# A minibinder against the helical face of sigma-24

A tyrosine stands amid the helices of this site, flanked by hydrophobic side chains, with lysines to one side and acidic residues to the other. It belongs to the target, the ECF-subfamily sigma-24 subunit of Caldicellulosiruptor RNA polymerase.

Target: MDERELVERAKKDKKYFGILYEMYFEKIYTYIYYRTFNHPITEDLTSETFMKVLKSLDKFKWKDGGSFSAWIFRIAQNVVNDYYRYKKDFVDIEKISDTSWFKNPEEILLDKVDKDIIKIALKKLTKDQQEVVILRYGANMKFHEIAKVKNKSDVAVRALFFRAMHSLKEMLLKEVHESE

Starting 76-residue minibinder: MERLVVQVDDERLVVEADDRLRTYEIKRGLLKIQKADENVYMIELVGEGHFLVFRDGDRFSTIEVGTKHTVRVRPA

The two are predicted to dock like this:
């Protein structure tokens, strides 16, 4: 069953949403984790994302080359942005162990050893640059899909990505030289 | 109003499930539950796993990500 058929069935029978949930959970979690670097916060925002996806699924349209992937990641982006806009005390969340139960070593810019270096480098990028890099490498999105998520042209997204990669390369090269 | 029995491995508890996020202490930590839609619930074992739960009458089915724990749900 292809994704288009699955999405349309999920609008009518919410059990098919379970398959979409399984398909996207890791990608959404990884995206949010690289936006927060906090597993308890990531768990809560991932749940909120899927709640909103489920409640809004009937509103998704395939018009104009619509991409379900771009739509679901736009929801995730908005959830993260709202978290930072209205950031309040999440003390109970932060008291919980930061041990990751969900880890994918093949997909990401980081392993355990490099996380602090990559975290610092990513945070020095502009917000748009950071999001484009995370969507490209964390969520394996194509540039035209990222353009839909960010509501930018394909040319603008490519420019953001290549500037971001240039900045990351320079920062990581400095870290290697200084560690000697 | 809506009350469910949630069993996590060999521990069970009665929870209230509505559109608000509710948190319960269990032996292994925290369990969070929220009703996502009619007959759909989300359960989180904080730091251990996430579950999507579907209700069909008195039967519940569960989809789980990231854990080896068994979660079963039934009406209270």
């Amino acid at each position: 069953m292809d994704e288009r058929e699955l999405v349309e069935r999920a609008k009518k029978d919410k059990k098919y949403f379970g398959i979409l949930y399984e398909m996207y959970f890791e990608k959404i979690y990884t995206y949010i984790y690289y936006r927060t670097f906090n597993h308890p916060i990531t768990e809560d925002l991932t749940s909120e994302t899927f709640m909103k996806v489920l409640k809004s699924l009937d509103k998704f349209k395939w018009k104009d080359g619509g991409s379900f992937s771009a739509w679901i990641f736009r929801i995730a982006q908005n959830v993260v942005n709202d978290y930072y806009r209205y950031k309040k005390d999440f003390v109970d969340i932060e008291k919980i162990s930061d041990t990751s139960w969900f880890k994918n070593p093949e997909e990401i810019l980081l392993d355990k050893v490099d996380k602090d270096i990559i975290k610092i480098a990513l945070k020095k990028l502009t917000k748009d640059q950071q999001e484009v890099v995370i969507l490209r490498y964390g969520a394996n999105m194509k540039f035209h899909e990222i353009a839909k998520v960010k509501n930018k042209s394909d040319v603008a997204v490519r420019a953001l990505f290549f500037r971001a990669m240039h900045s990351l390369k320079e920062m990581l090269l400095k870290e290697v030289h200084e560690s000697e | 109003m809506e009350r469910l029995v949630v069993q996590v491995d060999d521990e069970r508890l009665v929870v209230e499930a509505d559109d608000r996020l509710r948190t319960y202490e269990i032996k292994r930590g925290l369990l969070k539950i929220q009703k996502a839609d009619e007959n759909v619930y989300m359960i989180e074992l904080v730091g251990e796993g996430h579950f999507l739960v579907f209700r069909d009458g008195d039967r519940f089915s569960t989809i789980e990500v990231g854990t080896k724990h068994t979660v079963r749900v039934r009406p209270a």

All structures and outcomes here are computed predictions, plausible but untested by experiment. Each mutant is made from and compared with the reference, the best design so far.

## Strand 7, its loop and the neighboring sheet

Is the I63V, G66R mutant predicted to bind more tightly or more loosely than the start?

Result: More tightly, and it becomes the reference. Binder Gly66 only grazes the target, whereas arginine lies against target Phe25 and Tyr29 and forms a salt bridge with Glu26. This probably outweighs the shortening at binder position 63, which keeps target Glu22 but loses Gly18 and Tyr21.

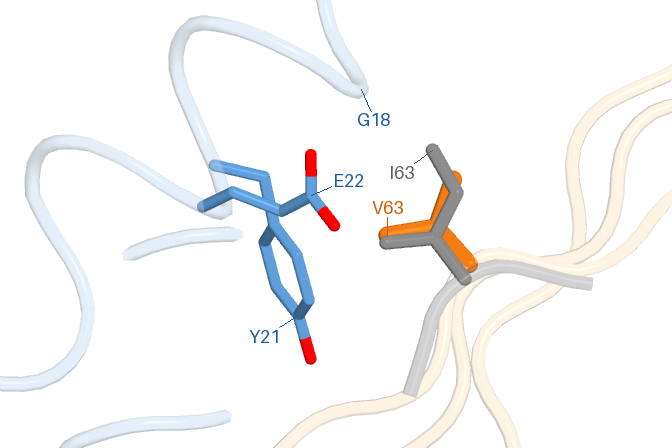
I63V with target Gly18, Tyr21 and Glu22, the old side chain gray, the new orange and the target residues blue. Each close-up shows one of several predicted models, with close polar atoms joined by dashes; some don't hold up in repeat predictions, and the text doesn't count them.

Would I regret ordering K32L, A36V, F54V?

Result: Probably; predicted binding is far worse, with no reliable placement. Leucine cannot keep binder Lys32's salt bridge to target Asp44, and valine may fall short of target Lys14, Lys15 and Gly18, which binder Phe54 covers.

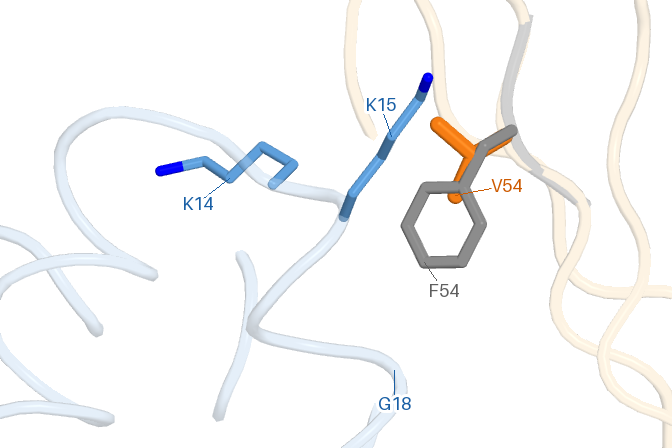
F54V, overlaid on the reference pose, with target Lys14, Lys15 and Gly18.

Do V63I and R66V undermine what the reference does well?

Result: Yes, modelled binding falls sharply and the pose becomes uncertain. Isoleucine merely restores the starting residue, so suspicion falls on binder Val66, which lacks arginine's reach and its charge for target Glu26.

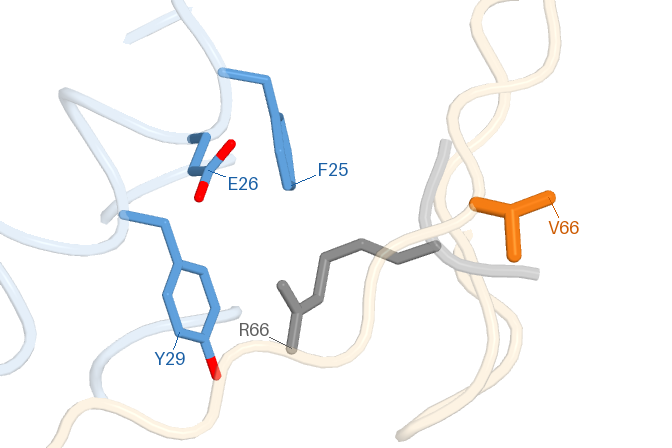
R66V with target Phe25, Glu26 and Tyr29.

Is the V40Y, L52I mutant a tighter or looser binder?

Result: Far looser in the prediction, with no dependable pose. Tyrosine may crowd target Lys14 and Leu54, where binder Val40 fits, while isoleucine's branching may disturb the packing against target Phe17 and Tyr21.

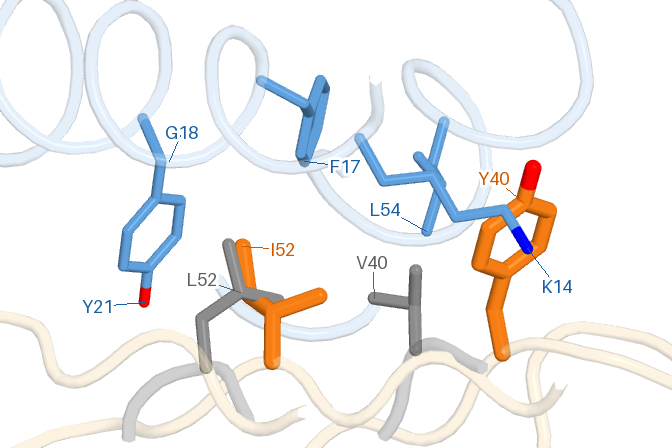
L52I and V40Y with target Lys14, Phe17, Tyr21 and Leu54.

Would F54W, E64D be an order to regret?

Result: Probably; computed binding is much weaker and the placement unresolved. Binder Glu64 only brushes target Glu22, so the bulky tryptophan beside target Lys14, Lys15 and Gly18 seems the likelier cause.

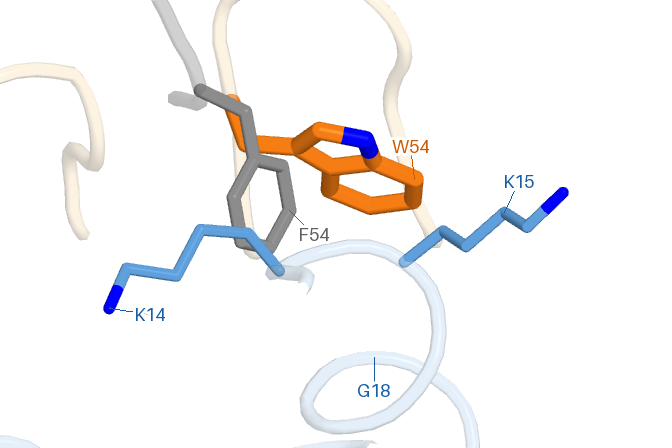
F54W with target Lys14, Lys15 and Gly18.

Do V40F and H50F undermine the reference?

Result: Yes, predicted binding drops steeply, and no convincing complex emerges. Binder His50 lies between target Phe25 and Glu43, which may favor a ring that can hydrogen-bond. An aromatic at binder position 40 could also be too large.

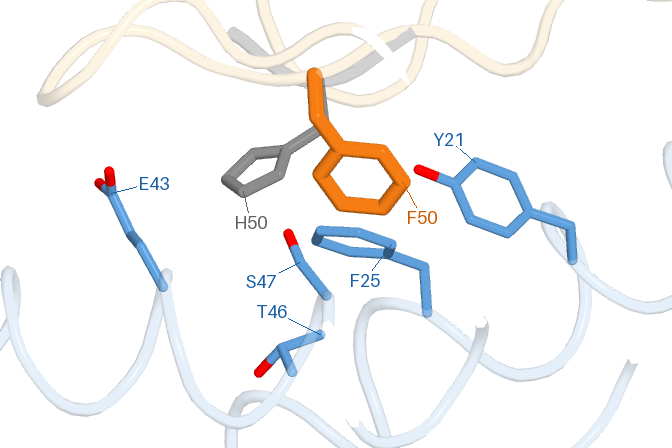
H50F, overlaid on the reference pose, with target Tyr21, Phe25, Glu43 and Ser47.

## Strand 5 and the helix opposite

Do E44R and V46D tighten or loosen binding?

Result: They tighten predicted binding greatly, and both enter the reference. Binder Glu44 faces like charges in target Glu43 and Asp44; arginine instead pairs with Asp44 and hydrogen-bonds to target Ser47. This reversal probably drives the gain, since binder Asp46 adds a like charge near target Glu43. Binder His50 takes over from Gly47 in hydrogen-bonding to that glutamate, and binder Lys32 loses its salt bridge.

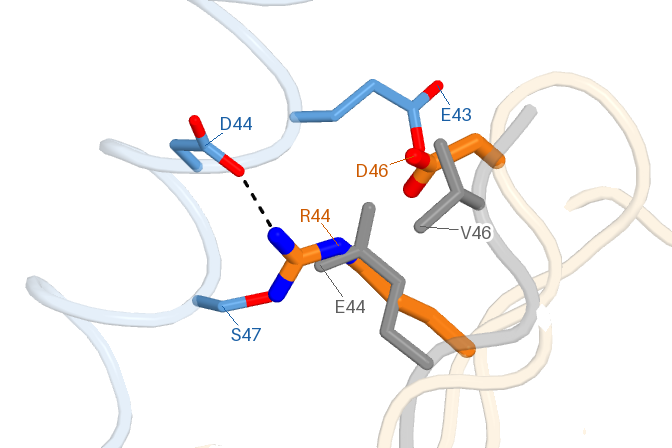
E44R and V46D with target Glu43, Asp44 and Ser47.

Would I regret ordering A36V, M42F, E64R?

Result: Probably; expected binding is far worse. Binder Phe42 adds target Tyr21 and Ser47 to methionine's contacts with Phe50 and Met51, while the other replacements keep their partners. However, binder Gln34 and Asp37 lose their packing and His50 its hydrogen bond, suggesting that the rigid ring displaces the sheet.

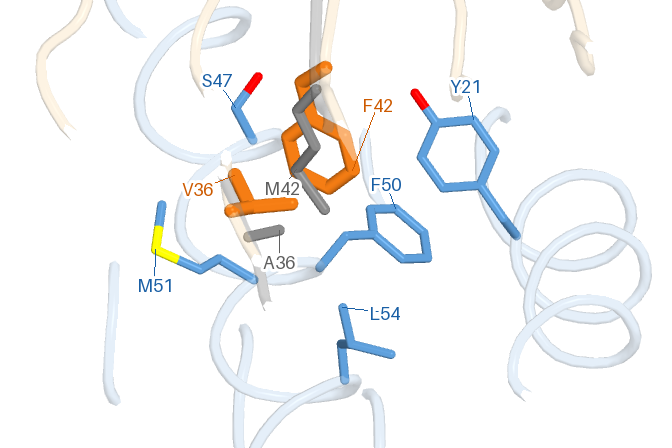
M42F and A36V with target Tyr21, Ser47, Phe50 and Met51.

## Strand 6 and its surroundings

Do F54L and R66D undermine the reference?

Result: Yes, severely, according to the prediction. Binder Asp66 loses all of arginine's contacts and may be repelled by target Glu26, the likeliest cause. Binder Leu54 keeps target Lys14 but gives up Lys15 and Gly18.

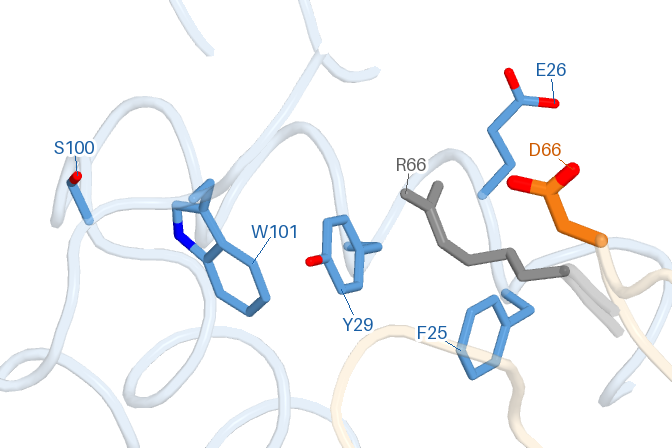
R66D with target Phe25, Glu26 and Tyr29.

Is the L52A, V63F, E64K mutant tighter or looser?

Result: Far looser, as modelled. Binder Ala52 keeps target Tyr21 but loses Phe17, possibly leaving a hydrophobic gap. Binder Phe63 newly reaches target Gly18 and Ile19, and binder Lys64 stays peripheral. The replacements' separate effects are unknown.

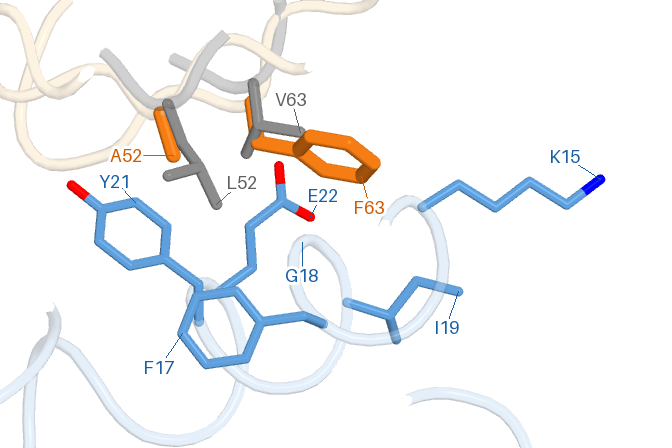
V63F and L52A with target Phe17, Gly18, Ile19, Tyr21 and Glu22.

Would I regret choosing I26S, L52V, F54D?

Result: Probably; predicted binding worsens. Binder position 26 stays off the interface, and binder Val52 retains target Phe17 and Tyr21. Binder Asp54 keeps only target Lys15, suggesting that nonpolar packing suits this spot better than charge, despite the lysines.

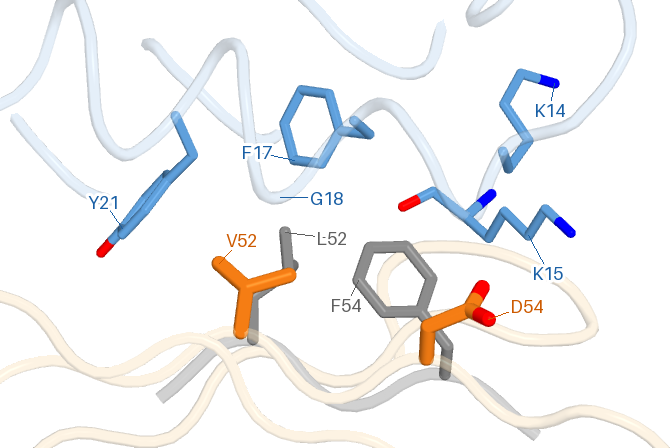
L52V and F54D with target Lys14, Lys15, Phe17 and Tyr21.

Do L21E and F54L undermine the reference?

Result: No, predicted binding keeps pace, and the reference stays. Binder position 21 makes no lasting contact. Binder Leu54 touches only target Lys14, and some hydrogen bonds shift elsewhere. The ring thus seems dispensable, which points to R66D in the earlier pairing.

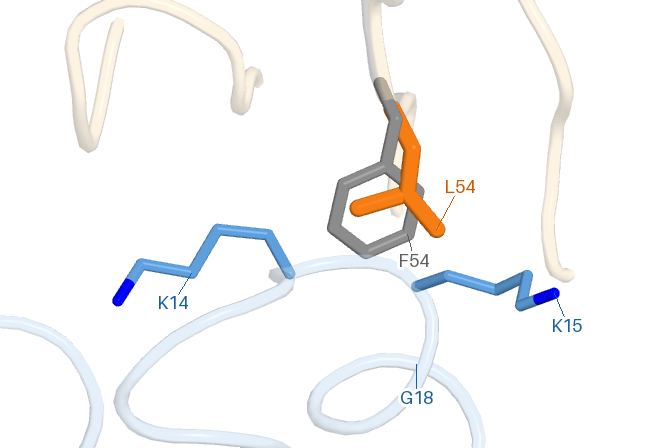
F54L with target Lys14, Lys15 and Gly18.

Is the E48Q, F54L, V71L mutant tighter or looser?

Result: Tighter by computation, and all three replacements carry forward. Binder Leu54 rests on target Lys14 and Lys15, while binder Leu71 lies off the interface. Binder Gln48 skims target Glu43, so removing a negative charge there may help, though the contacts do not settle the cause.

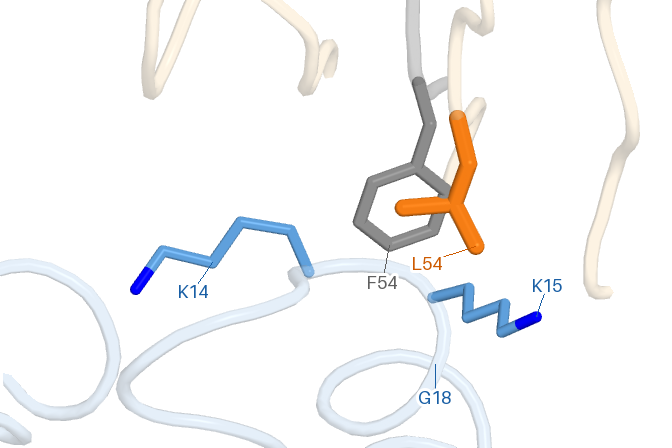
F54L in this mutant, with target Lys14, Lys15 and Gly18.

## Strand 4, the loops and the adjoining strands

Would I regret ordering A36I, R66S?

Result: Probably; modelled binding weakens. In this reference, binder Arg66 also forms a salt bridge with target Glu107 and a hydrogen bond to the backbone of target Phe102. Serine merely brushes target Phe25. Binder Ile36 adds target Leu54 to its Met51 contact, apparently without compensating.

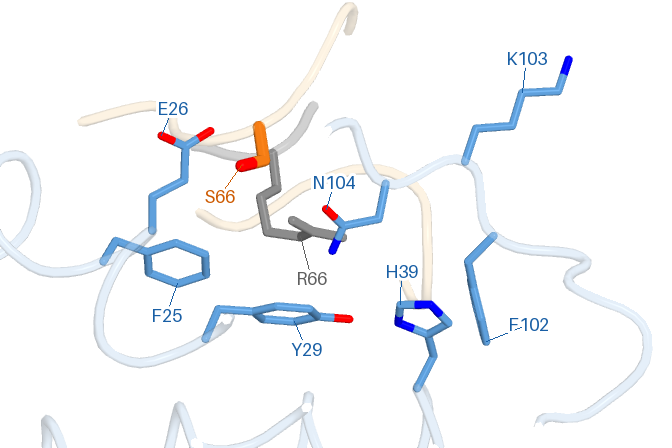
R66S with target Phe25, Glu26, Tyr29 and Phe102.

Do A36F and M42S undermine the reference?

Result: No, expected affinity is about equal, and the reference stays. Serine gives up binder Met42's packing against target Phe17, Phe50 and Met51 but hydrogen-bonds to Ser47. Binder Phe36 spreads over target Phe50, Met51 and Leu54, plausibly supplying the missing bulk from the next strand.

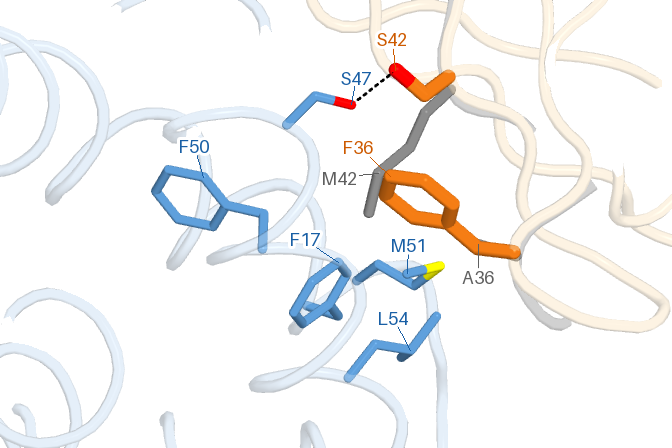
A36F and M42S with target Phe17, Ser47, Phe50, Met51 and Leu54.

Is the Q34A, H50A, V65Y mutant tighter or looser?

Result: Far looser in the prediction, with no trustworthy pose. The alanines remove side chains that meet target Met51, Phe25 and Glu43. Tyrosine may also overfill binder Val65's place against target Tyr21, Glu22 and Phe25.

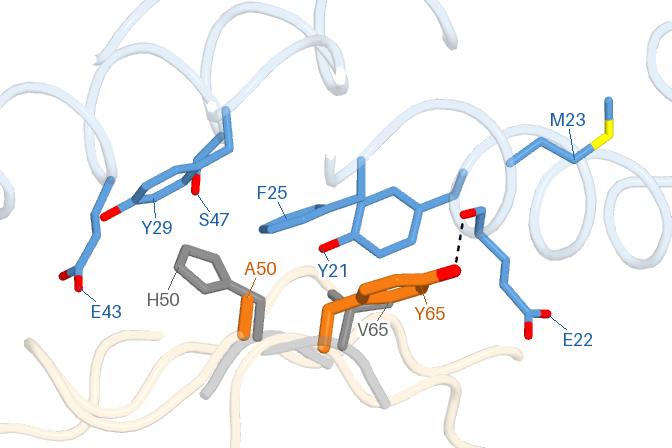
V65Y and H50A with target Tyr21, Glu22, Phe25 and Glu43.

Would D37I, G47E be an order to regret?

Result: Probably; computed binding declines. Binder Ile37 gains packing against target Lys14, Leu54 and Lys55, but binder Glu47 loses glycine's backbone hydrogen bonds to target Glu43 and Phe102. It lies against target Pro40 and Glu43 instead, where its charge is probably unwelcome.

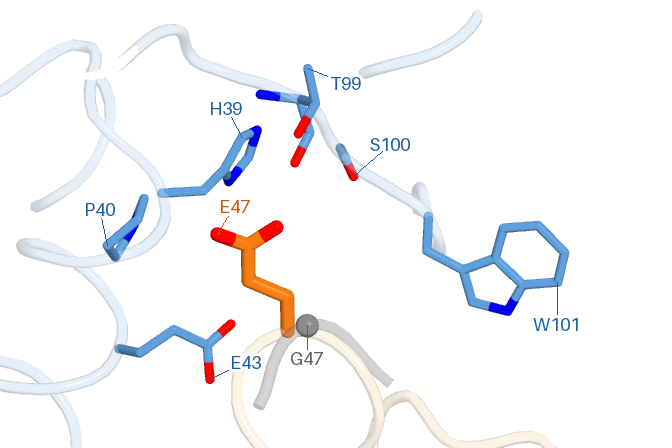
G47E with target His39, Pro40 and Glu43.

Do K32I, V40A and F51N undermine the reference?

Result: Yes, predicted binding is far weaker. Binder Ala40 keeps target Leu54 but loses Lys14, and hydrogen bonds from binder Gly47 to target Phe102 and binder His50 to target Glu43 disappear. Binder positions 32 and 51 scarcely meet the target, so any effect of theirs may be indirect.

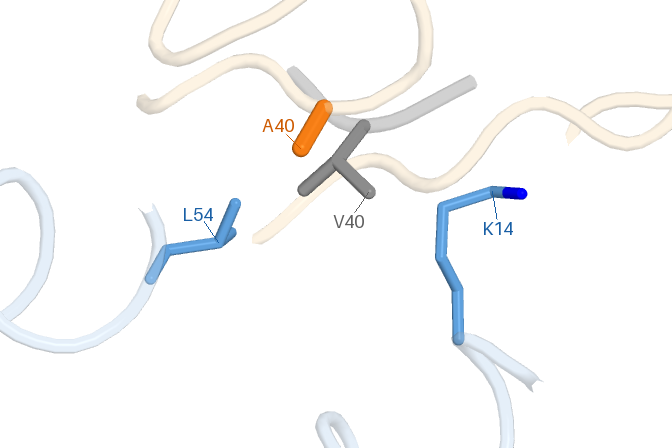
V40A with target Lys14 and Leu54.

## The whole interface

The best design carries E44R, V46D, E48Q, F54L, I63V, G66R and V71L. It is predicted to bind far better than the start, with a confidently modelled interface.

Final sequence: MERLVVQVDDERLVVEADDRLRTYEIKRGLLKIQKADENVYMIRLDGQGHFLVLRDGDRFSTVEVRTKHTLRVRPA

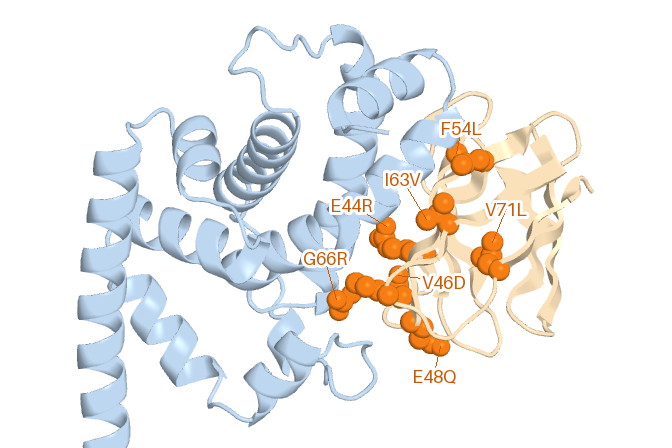
The final complex, target pale blue and binder pale orange, with side chains that differ from the start as orange spheres.

The predictions favor arginines facing the target's acidic patches: binder Arg44 against target Asp44 and Ser47, and binder Arg66 against target Glu26, Glu107 and the nearby aromatics. Near target Glu43, they favor keeping binder Gly47 and His50 for their hydrogen bonds.

Elsewhere they favor moderately sized hydrophobic side chains: binder Leu52 on target Phe17 and Tyr21, binder Val63 and Val65 around target Tyr21 and Glu22, and binder Val40 and Leu54 or Phe54 beside target Lys14. Target Phe50 and Met51 can be covered by binder Met42, or by Phe36 paired with Ser42.

The predictions disfavor losing either arginine, acids at binder positions 47 or 54, aromatics at 40, tryptophan at 54, and alanine at 40, 50 or 52. Because these replacements come in combinations, each preference remains an inference.